User: A histidine sits on a loop of this site, in a surface it shares with acidic residues, arginines and a few hydrophobic side chains. The target is a DUF1828 domain-containing protein from the Terrabacteria group, possibly just one domain of it.

Target sequence: MLDLYEAVKNCKLGAFLRTFENRIIITTLIFFKNYDESVALYIEPTDEENTYIISDCHSVTDYWETMYINPDDFKEQISKIGISFEDRCFNSKIYATNEQDLHSSIWRFIEKLFLLANIELLK

Starting nanobody: QVQLQESGGGLVQAGGSLRLSCAASGYTVSDARNGWYRQAPGKEREFVAAINWAGSTNYADSVKGRFTISRDNAKNTVYLQMNSLKPEDTAVYYCAAKLLSGDGRRYWGQGTQVTVSS

Here is the predicted structure of the unmutated complex.
Amino acid sequence: MLDLYEAVKNCKLGAFLRTFENRIIITTLIFFKNYDESVALYIEPTDEENTYIISDCHSVTDYWETMYINPDDFKEQISKIGISFEDRCFNSKIYATNEQDLHSSIWRFIEKLFLLANIELLK
Amino acid sequence: QVQLQESGGGLVQAGGSLRLSCAASGYTVSDARNGWYRQAPGKEREFVAAINWAGSTNYADSVKGRFTISRDNAKNTVYLQMNSLKPEDTAVYYCAAKLLSGDGRRYWGQGTQVTVSS
Repeated sequence: MLDLYEAVKNCKLGAFLRTFENRIIITTLIFFKNYDESVALYIEPTDEENTYIISDCHSVTDYWETMYINPDDFKEQISKIGISFEDRCFNSKIYATNEQDLHSSIWRFIEKLFLLANIELLK
Repeated sequence: QVQLQESGGGLVQAGGSLRLSCAASGYTVSDARNGWYRQAPGKEREFVAAINWAGSTNYADSVKGRFTISRDNAKNTVYLQMNSLKPEDTAVYYCAAKLLSGDGRRYWGQGTQVTVSS
């Protein structure tokens, strides 16, 4: 059984972790271009074993708003990235039974967030 | 229930200063991204400044170096110190919050008018 808190901590994403309700909130040391706020993430378990939801905590939508990027101008490019969007958050469902798989899934998610943040370059 | 109440707006001469306050209730300001937005007549509402749960700040280019966002966790209050005000800073200023535990909904205050005369 994966200890989610310790596994996330060992990913070494940065500044600190905080638990809020059933979520592990990660304040990373990762920054989008020309932006002074670090990327935040949360990970929470689901009812399914070894299955988690990871979310960007509005990091991308906050970035777009701050940088005056209108997502309506990039709908096709956003859809090609293949990431779920609900309630102003980008989300993914991940499956992991060990730390290595969890870390890989987290970094793949972060990669998608960078594509979204740089959506203007994908035009 | 989340409530945000702005205060501190008014009329000020160009080059002057104002300090806006946003008293928050229904959530803890350190558990949210708190921000200030403004809307001038005939324009869309625009981002001014934000302070997130970790204390990191971000500013619109037009206000960098002149405005400072801060918070007082004990008073559950967010501030915007506005220095070197210009006529183009004239707008209704809104406090806003997005909670870490929420569904991405942004909560808004009622707004406070800032008018900068030449």

How does the nanobody sit there?

Advisor: Every structure here is predicted, and every effect on binding is computed from those models rather than measured. Numbering is sequential along each chain, with no antibody scheme.

The binder's CDR1 forms salt bridges, Asp31 with target Arg18 and Arg33 with target Glu37 and Asp62. CDR2 lies against target Glu37 and Ala40, while the framework meets Glu65 and Thr66 on a target helix. CDR3 reaches target Phe20, Ile25, Asp87 and that histidine, His58. Each mutant is compared with the parent sequence, meaning the best design so far.

User: Take D103V+R105S, in CDR3. Binder Asp103 rests against target Asp87, and Arg105 has no steady contact. Is that a gain or a loss for binding?

Advisor: Seemingly a large loss, as predicted. The model cannot place the mutant with confidence. The old contacts don't explain so large a drop, and either mutation could be responsible.

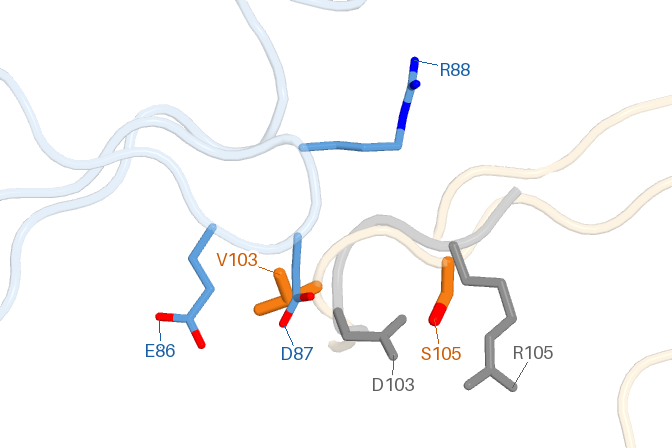
D103V+R105S laid onto the parent's pose near target Glu86, Asp87 and Arg88, with old side chains gray, new ones orange and target residues blue. Throughout, dashed lines are the polar contacts of just the one model drawn; the description keeps to bonds found in a majority of the models.

User: In R33V+S101H, binder Arg33 has those salt bridges plus hydrogen bonds to target Tyr35 and Thr66, and Ser101 touches target Phe20. Tighter or looser?

Advisor: Looser, by prediction, with no reliable pose. Valine has neither the reach nor the charge to serve that acidic patch, which is a likely cause, though S101H may contribute.

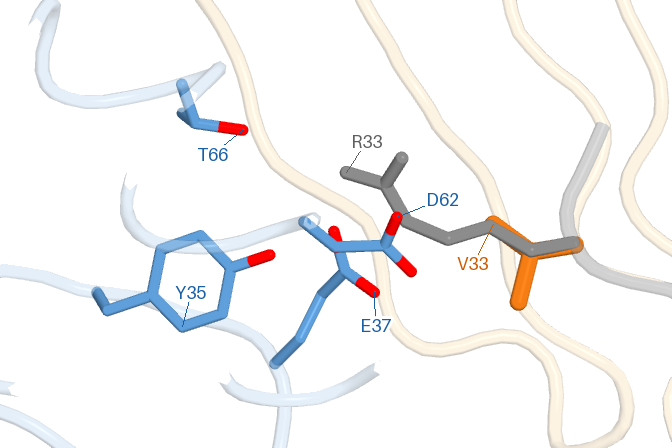
R33V laid onto the parent's pose, with target Tyr35, Glu37, Asp62 and Thr66.

User: For S30N+N52S, binder Ser30 in CDR1 grazes target Arg18, and Asn52 in CDR2 grazes target Glu37 and Ser38. Is binding lower or higher?

Advisor: Lower in the model, and the docking becomes uncertain. Such light contacts offer no clear explanation.

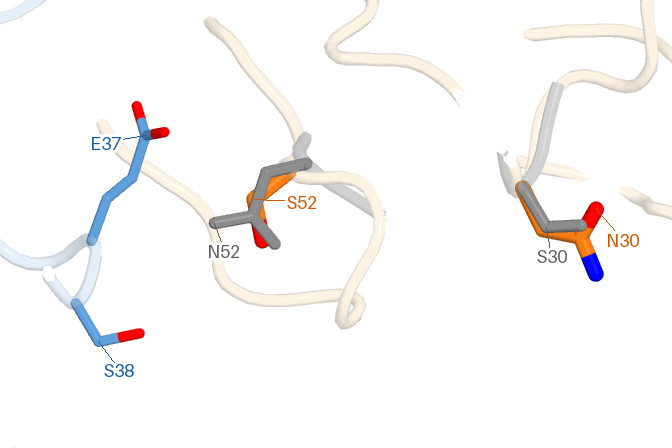
S30N+N52S laid onto the parent's pose, with target Glu37 and Ser38.

User: I'm deciding whether to order A54H. Binder Ala54, in CDR2, just brushes target Phe16 and Thr27. Does the mutant bind better or worse?

Advisor: Much worse; predicted binding drops sharply, and no trustworthy pose emerges. Alanine may be there because little else fits, so an imidazole ring could crowd the target surface.

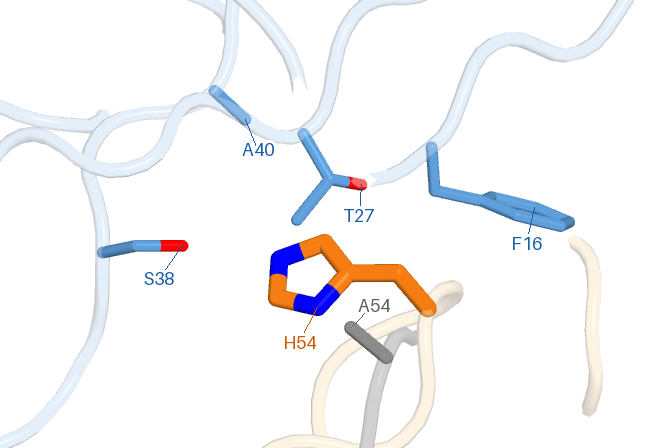
A54H with target Phe16, Thr27, Ser38 and Ala40.

User: What about D103V alone, where binder Asp103 lies against target Asp87? Gain or loss?

Advisor: Seemingly neither; the prediction is a wash. Val103 only skims Asp87, and binder Ser30 gains a backbone hydrogen bond to target Arg18. The aspartate looks dispensable, so the earlier drop probably comes from R105S or the combination. The parent sequence stays.

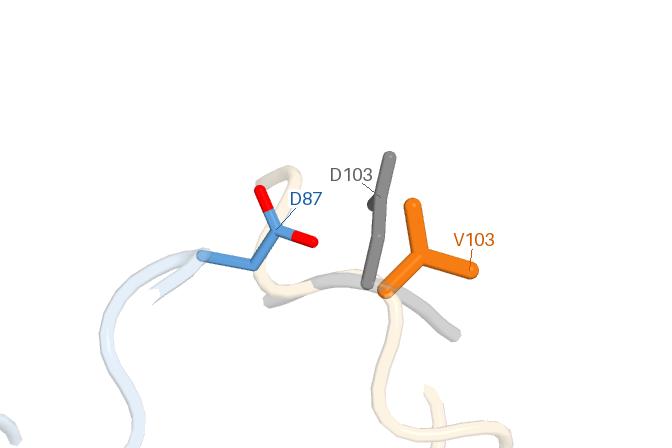
D103V beside target Asp87.

User: Now S56G+K98F. Binder Ser56 in CDR2 touches target Glu37. Lys98 in CDR3 lies against target His58 and forms a salt bridge with Asp62, close to Arg88. Tighter or looser?

Advisor: Tighter, the model says, and this becomes the parent sequence. Phe98 packs against target His58 and Arg88, while Gly56 only brushes Asp36 and Glu37. An aromatic ring suits the flat faces of histidine and arginine, and removing the lysine ends a meeting of positive charges. That may outweigh the lost salt bridge, although neither mutation is seen alone.

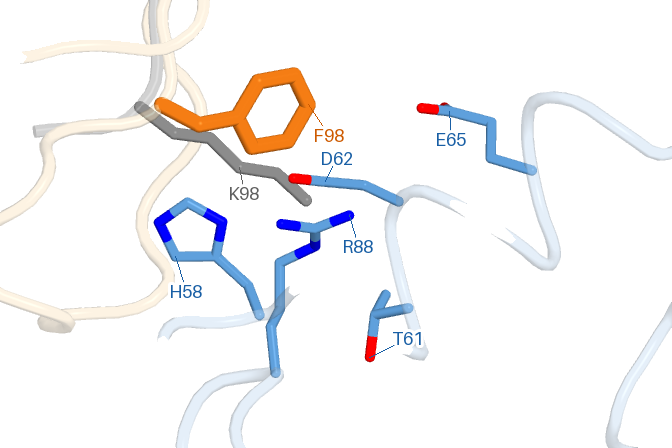
K98F with target His58, Thr61, Asp62, Glu65 and Arg88.

User: On that new parent, try W53L+D103V. Binder Trp53 in CDR2 packs against target Thr27 and Ala40, and Asp103 now hardly meets target Asp87. Lower or higher?

Advisor: Far lower in the prediction, with no settled pose. D103V is neutral on the starting design, so suspicion falls on the loss of the tryptophan.

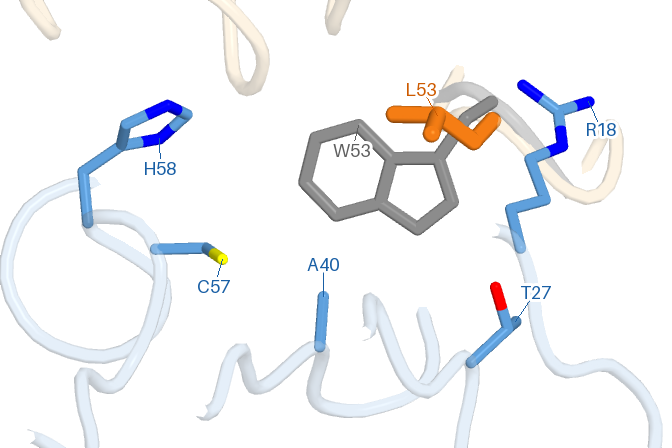
W53L laid onto the parent's pose, with target Arg18, Thr27, Ala40, Cys57 and His58.

User: Suppose I order D103V+G104P. Binder Asp103 grazes target Asp87, and Gly104 lightly touches target His58, Asp87, Arg88 and Cys89. Better or worse?

Advisor: Worse; computed binding drops. Val103 has no steady contact, and Pro104 skims only Asp87 and Cys89. Proline restricts the backbone where glycine leaves it free, so it may bend CDR3 unfavorably, but it isn't isolated here.

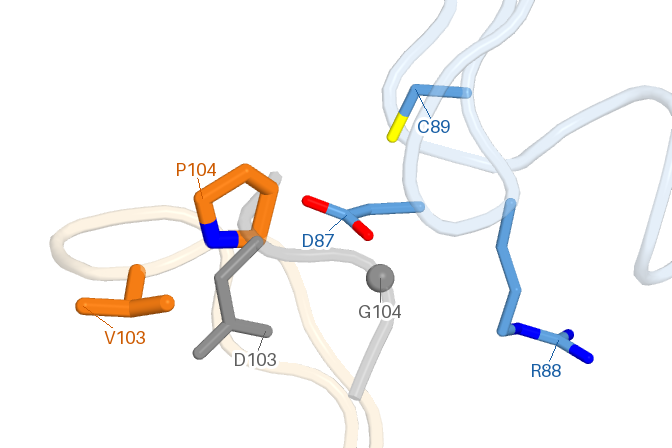
D103V+G104P with target Asp87, Arg88 and Cys89.

User: A54H+T57N changes CDR2, where binder Ala54 brushes target Ser38 and Thr57 brushes target Asp36 and Glu37. A gain or a loss?

Advisor: Seemingly a heavy loss, and the predicted complex is unreliable. A54H does much the same alone on the starting design, so this says little about T57N.

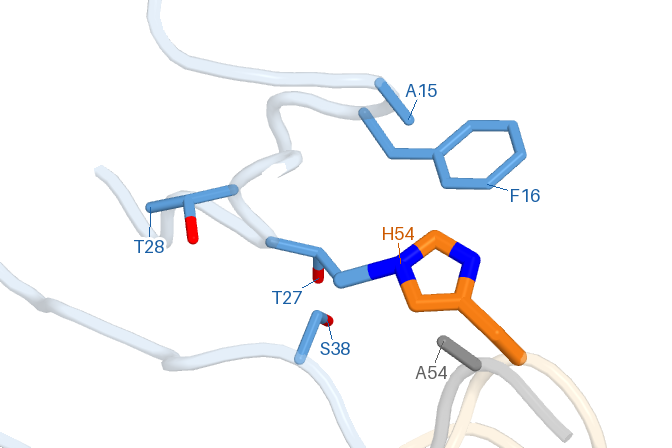
A54H with target Ala15, Phe16, Thr27, Thr28 and Ser38.

User: And T57N+S101R? Binder Thr57 has those same light contacts, and Ser101 makes a backbone hydrogen bond with target Arg23. Tighter or looser?

Advisor: Predicted to be much looser, without a dependable pose. A long, positive side chain beside target Arg23 could bring both repulsion and crowding, though T57N may share the blame.

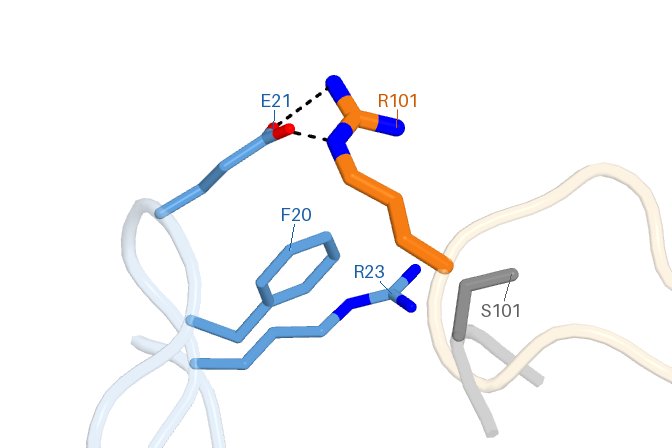
S101R with target Phe20, Glu21 and Arg23.

User: In R33Q+L99R, binder Arg33 ties together target Tyr35, Glu37, Asp62 and Thr66, and Leu99 in CDR3 has a backbone hydrogen bond with target His58. Is binding lower or higher?

Advisor: Lower, as modelled, and the binder's placement is in doubt. Glutamine can make hydrogen bonds but no salt bridges, which suggests the charge matters. The effect of L99R can't be separated out.

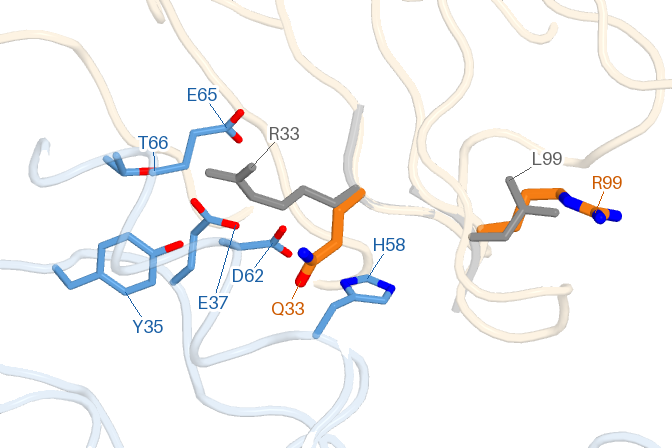
R33Q+L99R laid onto the parent's pose, with target Tyr35, Glu37, His58, Asp62, Glu65 and Thr66.

User: I'm considering W53L by itself, replacing the binder ring that lies on target Thr27 and Ala40. Better or worse than the parent sequence?

Advisor: Much worse; expected binding collapses, and the model finds no convincing pose. This mutation is enough to account for the drop with W53L+D103V. Small target side chains probably leave a broad surface that an indole covers and leucine cannot.

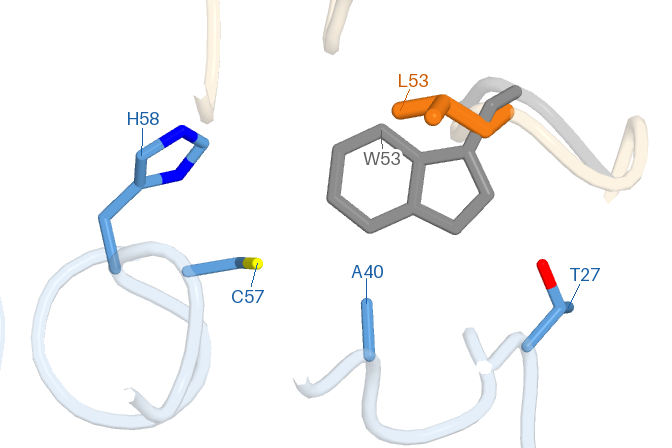
W53L laid onto the parent's pose, with target Thr27, Ala40, Cys57 and His58.

User: R33Y+G104Y replaces binder Arg33, with its salt bridges and hydrogen bonds, and Gly104, which skims target His58 and Asp87 through Cys89. Gain or loss?

Advisor: Seemingly a large loss, with the computed pose left unresolved. Tyrosine lacks the charge for target Glu37 and Asp62, and it adds considerable bulk at binder position 104. Either could do the damage.

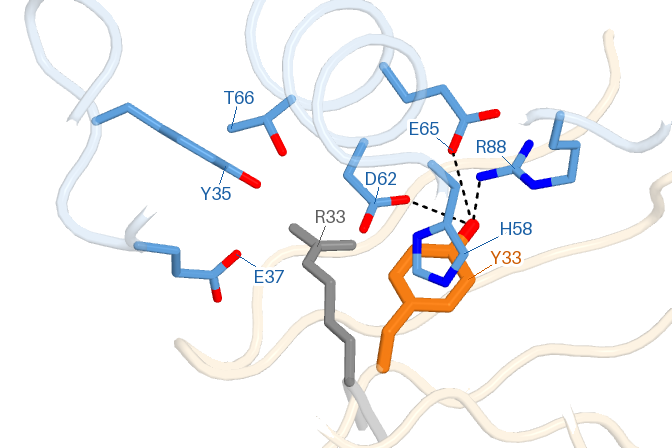
R33Y with target Tyr35, Glu37, His58, Asp62, Glu65, Thr66 and Arg88.

User: R106E reverses a charge in CDR3. Binder Arg106 forms a salt bridge with target Glu65 and sits near target Arg88. Tighter or looser?

Advisor: Much tighter by prediction, so it joins the parent sequence. Glu106 packs against Arg88 and forms a salt bridge with it, and binder Leu100 gains contact with target Thr27. The glutamate is close to Glu65, so each version has an attraction and a repulsion. Pairing with Arg88 appears to be worth more, perhaps because it steadies the side chain that binder Phe98 leans on.

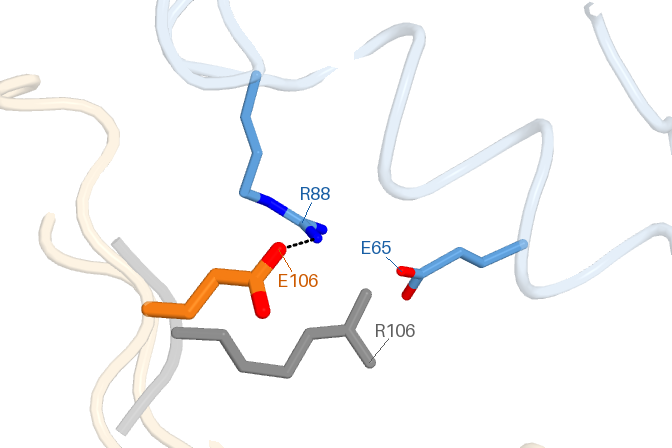
R106E with target Glu65 and Arg88.

User: From there, take G104I. Binder Gly104 just brushes target Asp87, Arg88 and Cys89. Lower or higher?

Advisor: Far lower in the model. Ile104 does pack against target Tyr42 and Cys89, and binder Leu100 picks up Cys57. But Leu100 leaves target Thr27, and binder Ser101 loses its backbone hydrogen bond with Arg23. The added bulk seems to displace CDR3, costing more than the new packing earns.

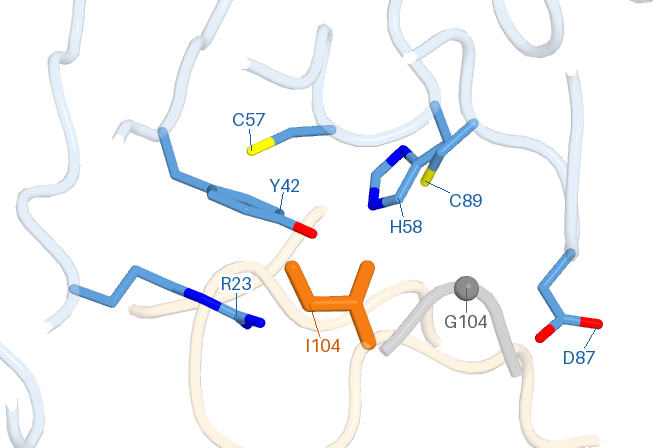
G104I with target Arg23, Tyr42, Cys57, His58, Asp87 and Cys89.

User: I might order N52E. Binder Asn52 now rests against target Glu37. Does that bind better or worse?

Advisor: Much worse; predicted binding falls steeply, and no clear pose remains. Glutamate would probably be repelled by target Asp36 and Glu37. The drop with S30N+N52S adds no charge, so asparagine's shape may matter too.

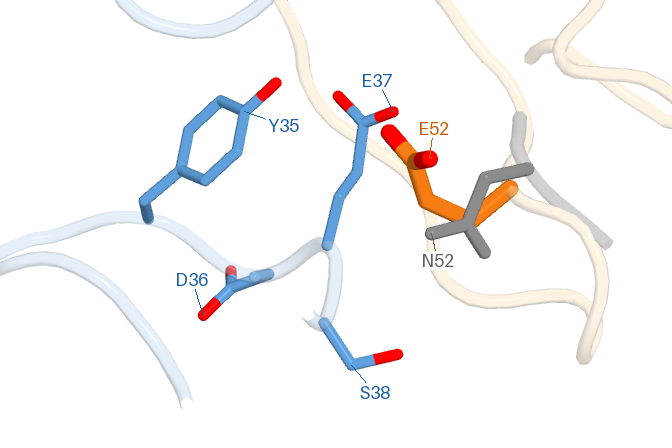
N52E laid onto the parent's pose, with target Tyr35, Asp36, Glu37 and Ser38.

User: F98W enlarges the binder ring that packs against target His58 and Arg88. A gain or a loss?

Advisor: Seemingly a loss, going by the prediction. Trp98 keeps both partners, but binder Arg33 loses its hydrogen bond to target Tyr35. The larger ring may disturb the neighboring polar network.

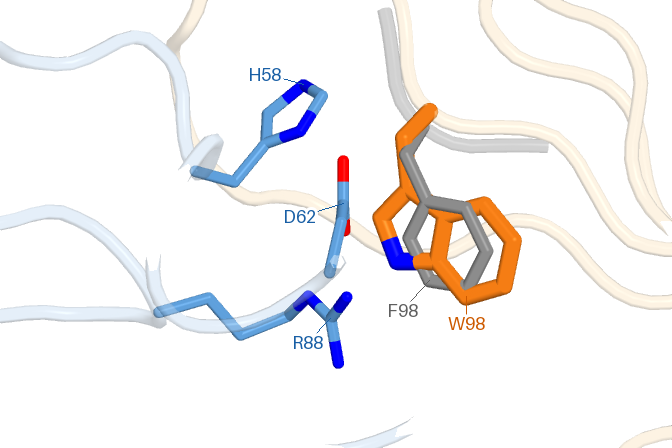
F98W with target His58, Asp62 and Arg88.

User: And L99F, where binder Leu99 has a backbone hydrogen bond with target His58? Tighter or looser?

Advisor: Looser, as computed. That bond survives, and framework Phe47 even gains a backbone hydrogen bond with target Tyr68, so the contacts don't explain the drop.

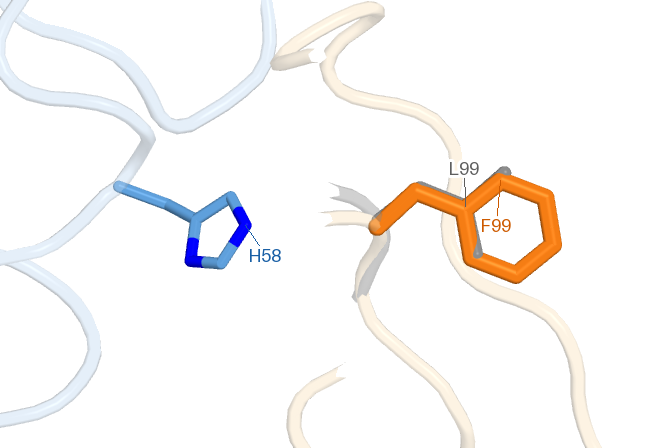
L99F beside target His58.

User: Which design comes out best?

Advisor: The one carrying S56G+K98F+R106E. It is predicted to bind far better than the start, though its modelled interface is only moderately confident.

Final sequence: QVQLQESGGGLVQAGGSLRLSCAASGYTVSDARNGWYRQAPGKEREFVAAINWAGGTNYADSVKGRFTISRDNAKNTVYLQMNSLKPEDTAVYYCAAFLLSGDGREYWGQGTQVTVSS

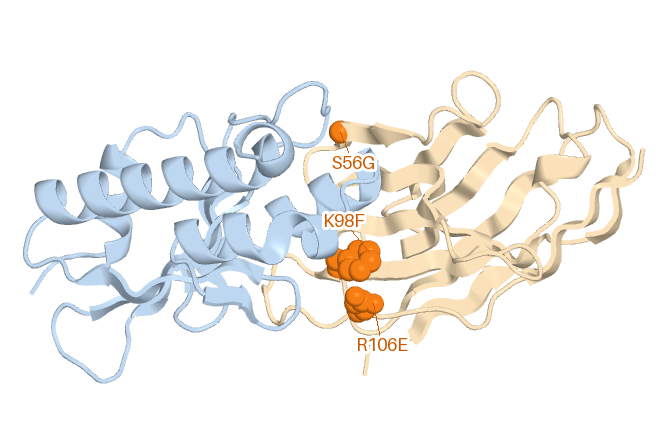
The whole final complex, with the target pale blue, the binder pale orange and the side chains that differ from the start as orange spheres.

User: So what does this target want from a binder?

Advisor: The predictions favor tryptophan at binder position 53, covering target Thr27, Ala40 and His58. They favor phenylalanine over lysine or tryptophan at 98, against target His58 and Arg88, and glutamate at 106 to pair with Arg88. Arginine at 33 suits target Glu37 and Asp62, although its replacements all come with a second mutation.

Around that core, the model keeps binder Asp31 paired with target Arg18, Asn58 on the target's Tyr35 to Glu37 loop, and Leu100 on target Ile25 and Thr27. Binder Leu99 and Ser101 add backbone hydrogen bonds with target His58 and Arg23.

The predictions argue against bulk at binder Ala54 and Gly104, an acid at 52, a smaller side chain at 53 and phenylalanine at 99. Position 103 tolerates valine in the starting design, but other lightly touching residues may need to stay small for the loops to fit.